A methionine, with its long, flexible, sulfur-bearing side chain, sits on a helix of our target, the PB1 domain of rat Next to BRCA1 gene 1 protein.

Target sequence: QVTLNVTFKNETQSFLVSDPENTTWADVEAMVKVSFDLNTIQIKYLDEENEEISINSQGEYEEALKMANIKQGNQLQMQVHEG

Starting nanobody (VHH): QLQLVESGGGLVQAGGSLRLSCTASGRTYPMGWFRQGPGKEREFVARINWSGSLTYYADSVKGRFTISRDNAKNTLYLQMNSLKSEDTAVYYCAALSSEYYGGANAYDSWGKGTRVTVSS

The two are predicted to dock like this:
């Protein structure tokens, strides 16, 4: 189980991923767009040194999940940029 | 065109429980529940992705309400526990019929609503 703490501007929403193995990046991206009422977005996550790493694919999302599991207590800090 | 039909509304005592259902006529992607109380603007309650693995709740209902779906039946549910008078509203089911999203009107299909009244 992973918590996605997703921030757009100054608003953070915490999304619960109850089944990470069956949740695709496309699902996450769609939910973020709907939740913040955005059309075109870029999503990045923060590593343990607070550096932004882009997620542009299922594979990159899966790498982010592994990092969250191993290093961040099954939490992922994500930043959303419009455009 | 996607059709959404809500059911399960009614009169319930404060502290009680109620389960709402919403049956969709076809495939959906994110679905959600919204509500509109007397004299208030429509507000978000909860949403869920296609597989049911990704959920989000408004703070006012977190811990009391549970959203779920049964895709074999094309049905969305809202289990409402520990109901309060503030939960009195018409509850609407909404769905996105494609993966495409637009601005303020991302959901492109809405039901007619089901009325929930919580008495003290």
């Amino acid at each position: 189980q992973v918590t996605l703490n997703v921030t757009f501007k100054n608003e953070t929403q915490s999304f619960l991923v109850s089944d990470p193995e069956n949740t695709t990046w496309a699902d996450v991206e769609a939910m973020v767009k709907v939740s913040f009422d955005l059309n075109t977005i870029q999503i990045k996550y923060l590593d343990e040194e607070n550096e932004e790493i882009s997620i542009n694919s299922q594979g990159e999302y899966e790498e982010a999940l592994k990092m969250a599991n191993i290093k961040q207590g099954n939490q992922l800090q994500m930043q959303v940029h419009e455009g | 065109q996607l059709q959404l039909v809500e059911s399960g509304g009614g009169l319930v005592q404060a502290g009680g429980s109620l389960r709402l259902s919403c049956t969709a006529s076809g495939r959906t992607y994110p679905m959600g529940w919204f509500r509109q109380g007397p004299g208030k603007e429509r507000e978000f309650v909860a949403r869920i992705n296609w597989s049911g693995s990704l959920t989000y709740y408004a703070d006012s209902v977190k811990g009391r309400f549970t959203i779920s779906r049964d895709n074999a039946k094309n049905t969305l549910y809202l289990q409402m526990n520990s109901l309060k008078s503030e939960d009195t509203a018409v509850y609407y089911c909404a769905a996105l019929s494609s993966e495409y999203y637009g601005g303020a009107n991302a959901y492109d299909s809405w039901g007619k609503g089901t009325r929930v009244t919580v008495s003290s």

Nothing here is measured at the bench: structures and effects on binding are all computed. Each variant edits the template, the best nanobody so far. Numbering runs sequentially along each chain, following no antibody scheme.

Q: What do S98D/A106P do in the binder's third loop, CDR3?

A: The modelled interaction gets weaker. Neither this variant nor the starting design can be placed reliably on the target, so contacts offer no explanation.

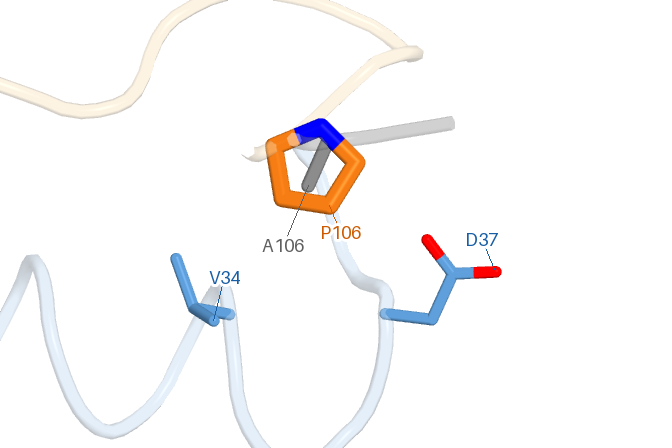
A106P near target V34 and D37, with the old side chain gray, the new one orange and target residues blue. Only one of the repeated predictions is pictured each time, with dashes for its possible hydrogen bonds; some don't hold up in repeat predictions, and the text doesn't count them.

Q: How about R47Y/Y100E?

A: These also weaken the modelled interaction. The framework loses a positive charge and CDR3 gains a negative one, but placement remains too uncertain to say why that might matter.

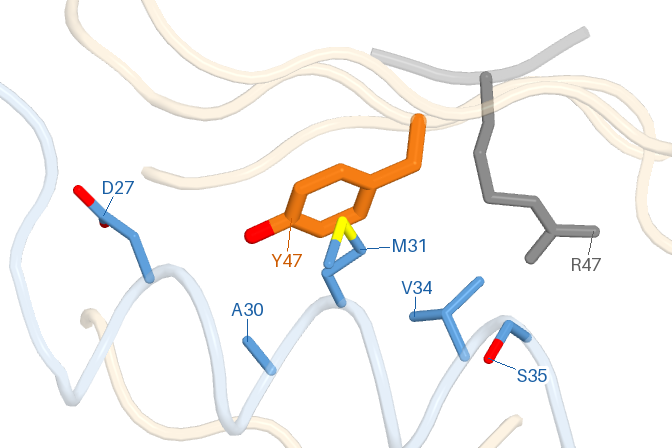
R47Y near target M31, V34 and S35.

Q: What does Y56V do, in the CDR2 region?

A: It makes the modelled interaction far stronger and gives a new template. The binder now has a defined position, with V56 against target strand residues Q13 and F15. A small, branched hydrophobic side chain apparently fits here better than a long aromatic one.

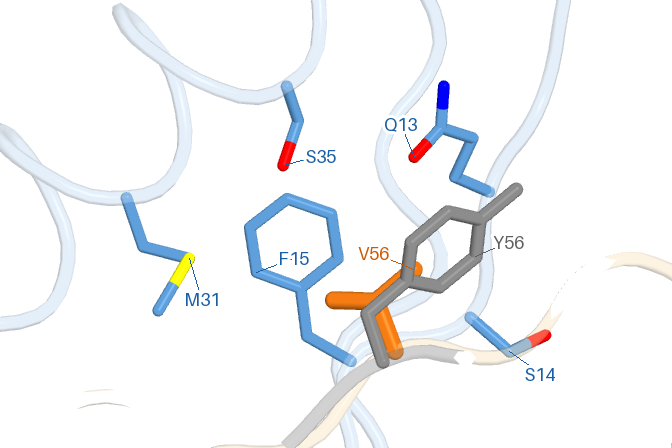
Y56V near target Q13, F15 and M31.

Q: What comes of V56Y/Y101D?

A: A far weaker modelled interaction. In the template, V56 meets target Q13 and F15, and binder Y101 rests on target V34. With both replaced, no dependable pose remains.

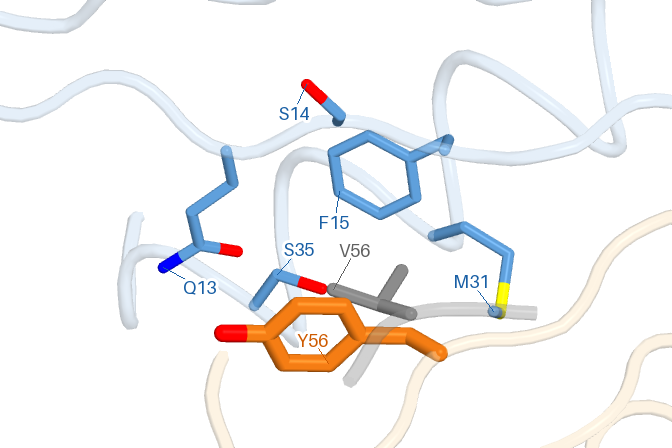
V56Y near target Q13, F15 and M31.

Q: And L96S/Y100D, in CDR3?

A: The modelled interaction strengthens, and both edits stay. Neither position holds a consistent target contact before or after. However, binder A104 now lies against target D37 and hydrogen-bonds through its backbone to target N39, so the smaller, more polar residues may act by reshaping the loop.

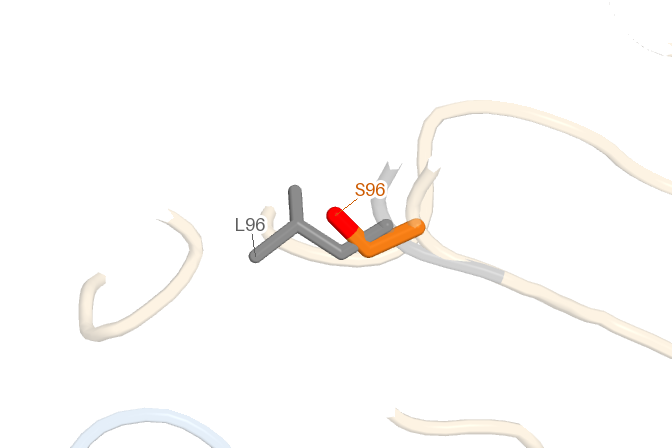
L96S, with no target residue close enough to draw.

Q: What if S53D/G102E add two acidic side chains?

A: The modelled interaction weakens. Binder D53 keeps serine's hydrogen bonds to target S18 and T23. Binder G102 brushes the target helix at A30, K33 and V34, whereas E102 only grazes N39. Repulsion from the target's acidic residues is possible, but the contacts do not settle the cause.

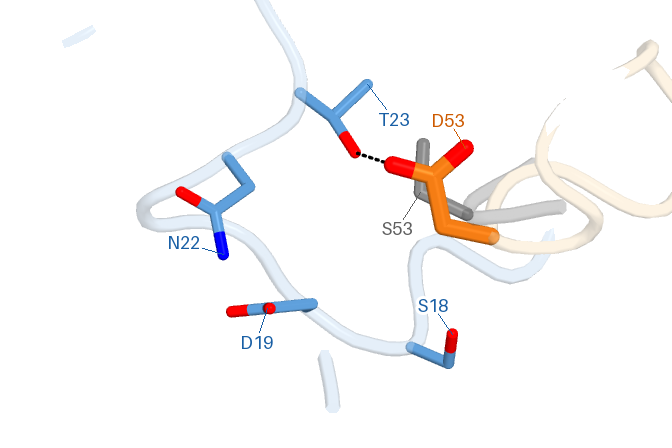
S53D near target S18, D19 and T23.

Q: What does G103S do alone?

A: It weakens the modelled interaction. Glycine lightly touches target K33, V34, L38 and N39; serine reaches only N39. Hydrogen bonds from binder R47 to target Q13 and from the binder's N105 backbone to target D37 disappear, suggesting that the loop shifts.

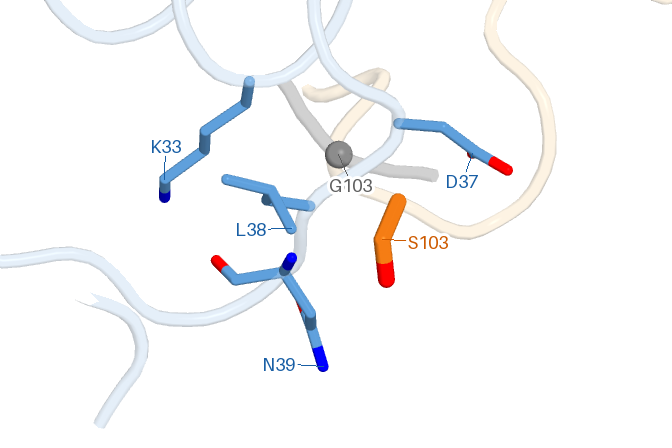
G103S near target K33, D37, L38 and N39.

Q: How does V56Y/A106P fare?

A: The modelled interaction becomes much weaker. The edits alter two packing points, binder V56 on target Q13 and F15 and binder A106 on target V34, and the variant cannot be placed with confidence.

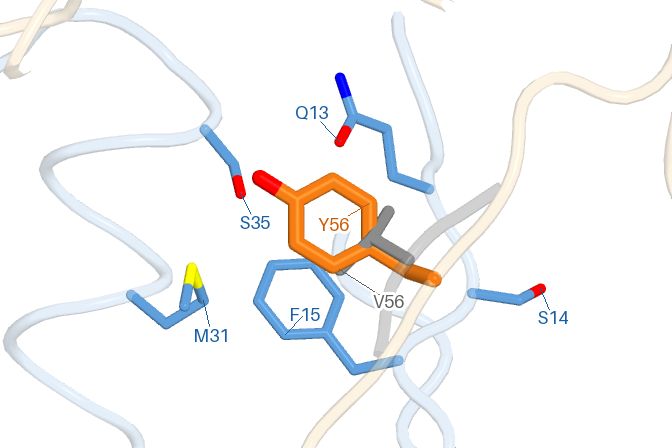
V56Y, laid onto the earlier design's pose, near target Q13 and F15.

Q: What about P30L/S53G, in CDR1 and CDR2?

A: The modelled interaction grows far stronger, making this the template. Where proline only grazes target M31, leucine packs against M31 and V34, plausibly covering more of the helix's hydrophobic face. Binder V56 also reaches M31.

Binder G53 loses the hydrogen bond to target T23 but keeps those to S18, which need only its backbone. Binder R47 gives up its bond to target Q13 and packing on S35, and binder Y107 leaves V34. The gains seem to outweigh these losses, though neither edit is tested alone.

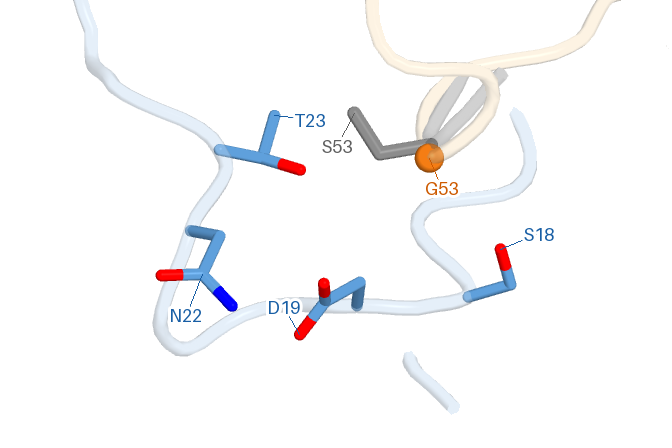
S53G near target S18 and T23.

Q: What follows from L54H/G102I?

A: The modelled interaction weakens sharply, and no reliable pose survives. Binder L54 nestles among target F15, T23, D27, V28 and M31, a largely hydrophobic pocket that probably suits polar histidine poorly. Isoleucine at binder 102 may also crowd the helix that glycine skims.

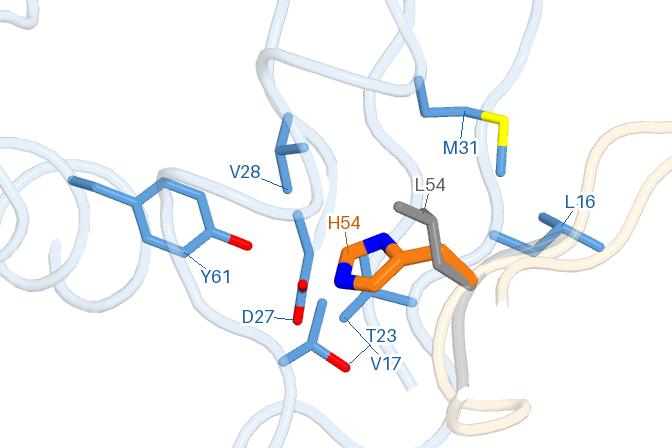
L54H, laid onto the earlier design's pose, near target T23, D27, V28 and M31.

Q: What happens with two tryptophans, I48W/T55W?

A: A much weaker modelled interaction results. Binder W55 keeps the backbone bond with target L16 and adds a hydrogen bond to S18, and new packing appears elsewhere. But binder residue 48 loses its light touch on target M31, and binder Y101 leaves target A30. The bulky rings may distort the fit.

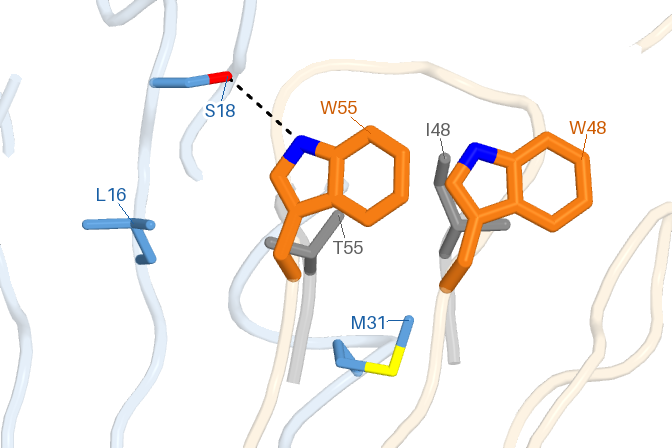
T55W and I48W near target L16, S18 and M31.

Q: And V56Y/N105S?

A: The modelled interaction is far weaker. Binder Y56 keeps target F15 and hydrogen-bonds to Q13, but loses M31. Binder L54, Y57 and K62 lose contacts with target F15, L16 and S14 respectively, as though the ring pries the strands apart. Binder residue 105 also loses its faint contact with target D37.

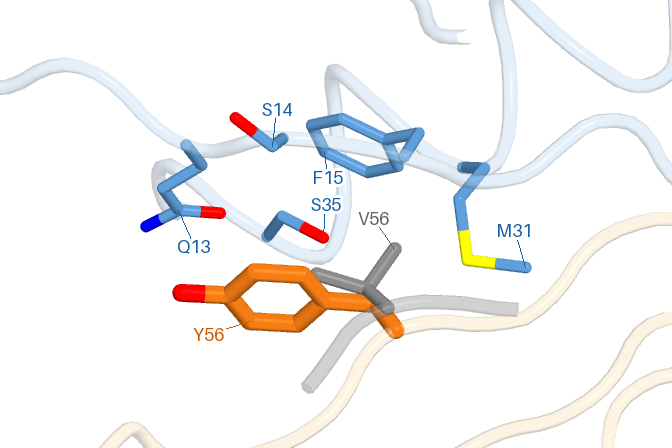
V56Y near target Q13, S14, F15 and M31.

Q: Where do W50G/A106P lead?

A: To a stronger modelled interaction, so both join the template. Binder residue 50 has no lasting target contact either way, and P106 rests on target V34 as alanine does. The contacts leave the gain unexplained; proline may steady CDR3, or losing tryptophan may ease CDR2.

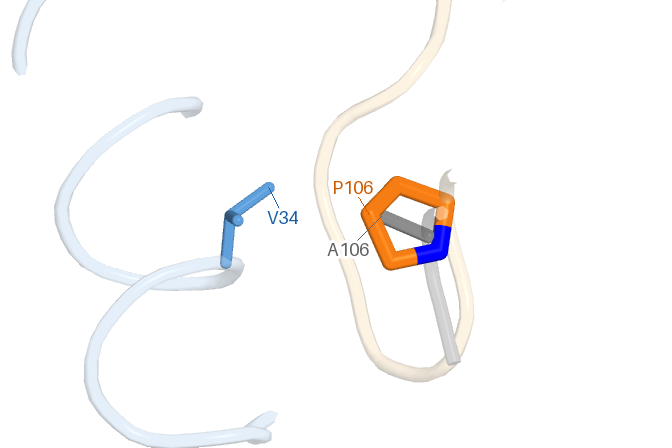
A106P near target V34.

Q: What do G53S/V56Y do together?

A: They greatly weaken the modelled interaction. Serine restores the hydrogen bond to target T23, but tyrosine trades target M31 for Q13 and S14. Binder Y57 comes off target L16, and binder A104 off target D37 and N39, suggesting a shift across the interface.

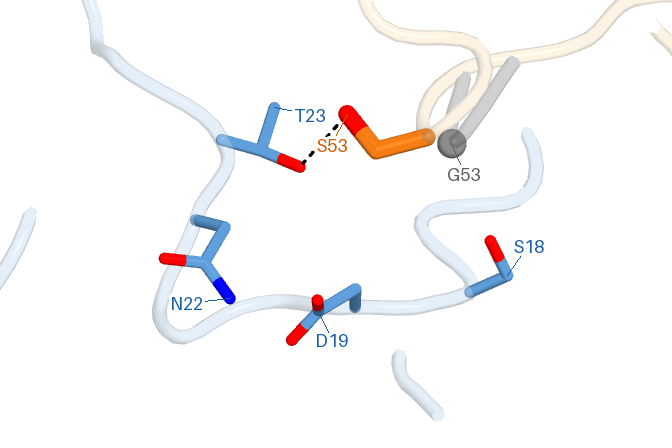
G53S near target S18 and T23.

Q: How does G103V compare?

A: The modelled interaction is essentially unchanged, and the template keeps glycine. Valine retains light contacts with target K33, V34, L38 and N39, losing only A30. Size alone therefore seems not to explain the earlier serine result, although the template has changed since.

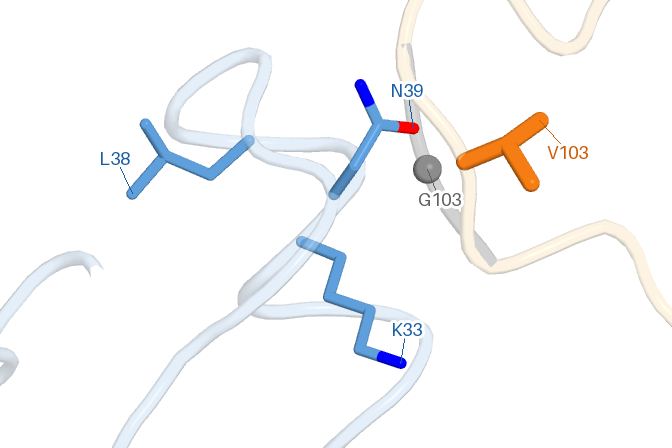
G103V near target K33, L38 and N39.

Q: What about L54G/G103R?

A: The modelled interaction gets far weaker, with no trustworthy placement. Glycine removes the side chain that fills the pocket between target F15 and M31. Arginine may add trouble by bringing bulk and positive charge near target K33.

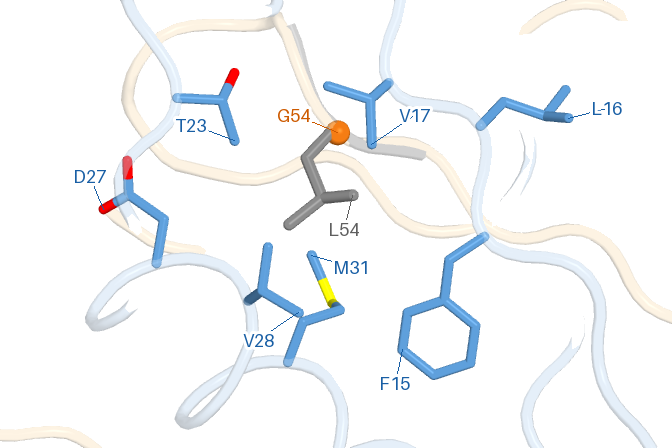
L54G, laid onto the earlier design's pose, near target F15, V28 and M31.

Q: How do V56Y/P106S turn out?

A: They leave the modelled interaction much weaker. Tyrosine again lies along target Q13, S14 and F15 without reaching M31, while serine only skims target V34, where proline packs. Binder Y57 loses target L16, and binder A104 exchanges its packing on target D37 and bond to N39 for a backbone bond to D37.

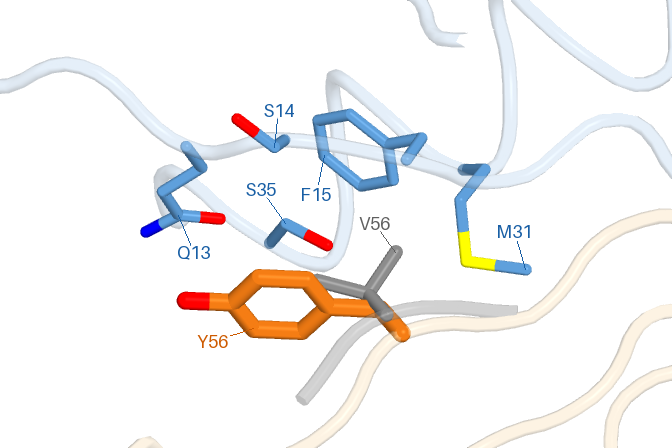
V56Y near target Q13, S14, F15 and M31.

Q: What is the effect of N49L/T55R?

A: The modelled interaction weakens greatly. At binder 49, leucine turns light contacts with target D27 and M31 into packing, and binder R55 keeps the backbone bond with target L16. Binder L54 loses D27, perhaps displaced by the new leucine, but the contacts hardly explain so large a drop.

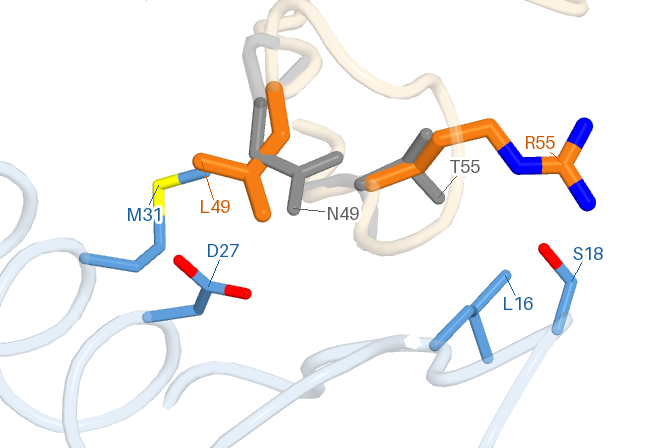
T55R and N49L near target L16, S18, D27 and M31.

The best design overall carries P30L/W50G/S53G/Y56V/L96S/Y100D/A106P, with a confidently predicted interface and a far stronger modelled interaction than the start.

Final sequence: QLQLVESGGGLVQAGGSLRLSCTASGRTYLMGWFRQGPGKEREFVARINGSGGLTVYADSVKGRFTISRDNAKNTLYLQMNSLKSEDTAVYYCAASSSEDYGGANPYDSWGKGTRVTVSS

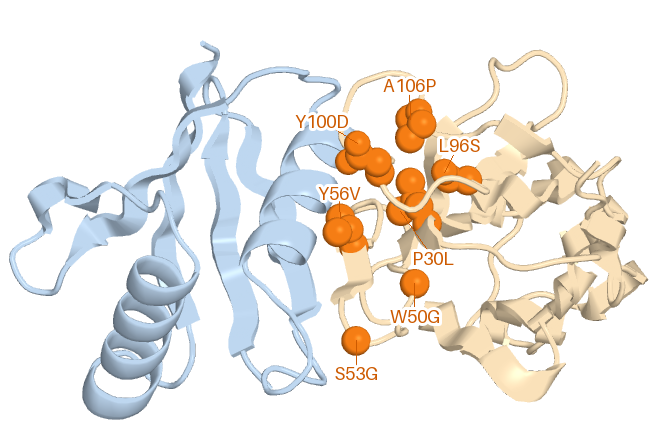
The final complex, with the target pale blue, the binder pale orange and side chains that differ from the start as orange spheres.

What does this target want from a binder? The predictions favor aliphatic side chains over its hydrophobic patch: binder L54 in the pocket around target F15, V28 and M31, binder V56 against F15 and M31, and binder L30 against M31 and V34. Binder R47, Y101 and P106 complete the cover of the helix, with R47 hydrogen-bonding to target S35.

Around that patch they favor backbone hydrogen bonds, from binder G53, T55 and A104 to target S18, L16 and N39 respectively, with binder Y57 resting on L16.

They most clearly disfavor tyrosine at binder 56 and, less strongly, serine at 103. Replacing L54, or putting large side chains at binder 55 or 102, also looks unwise, though that evidence comes only from paired edits.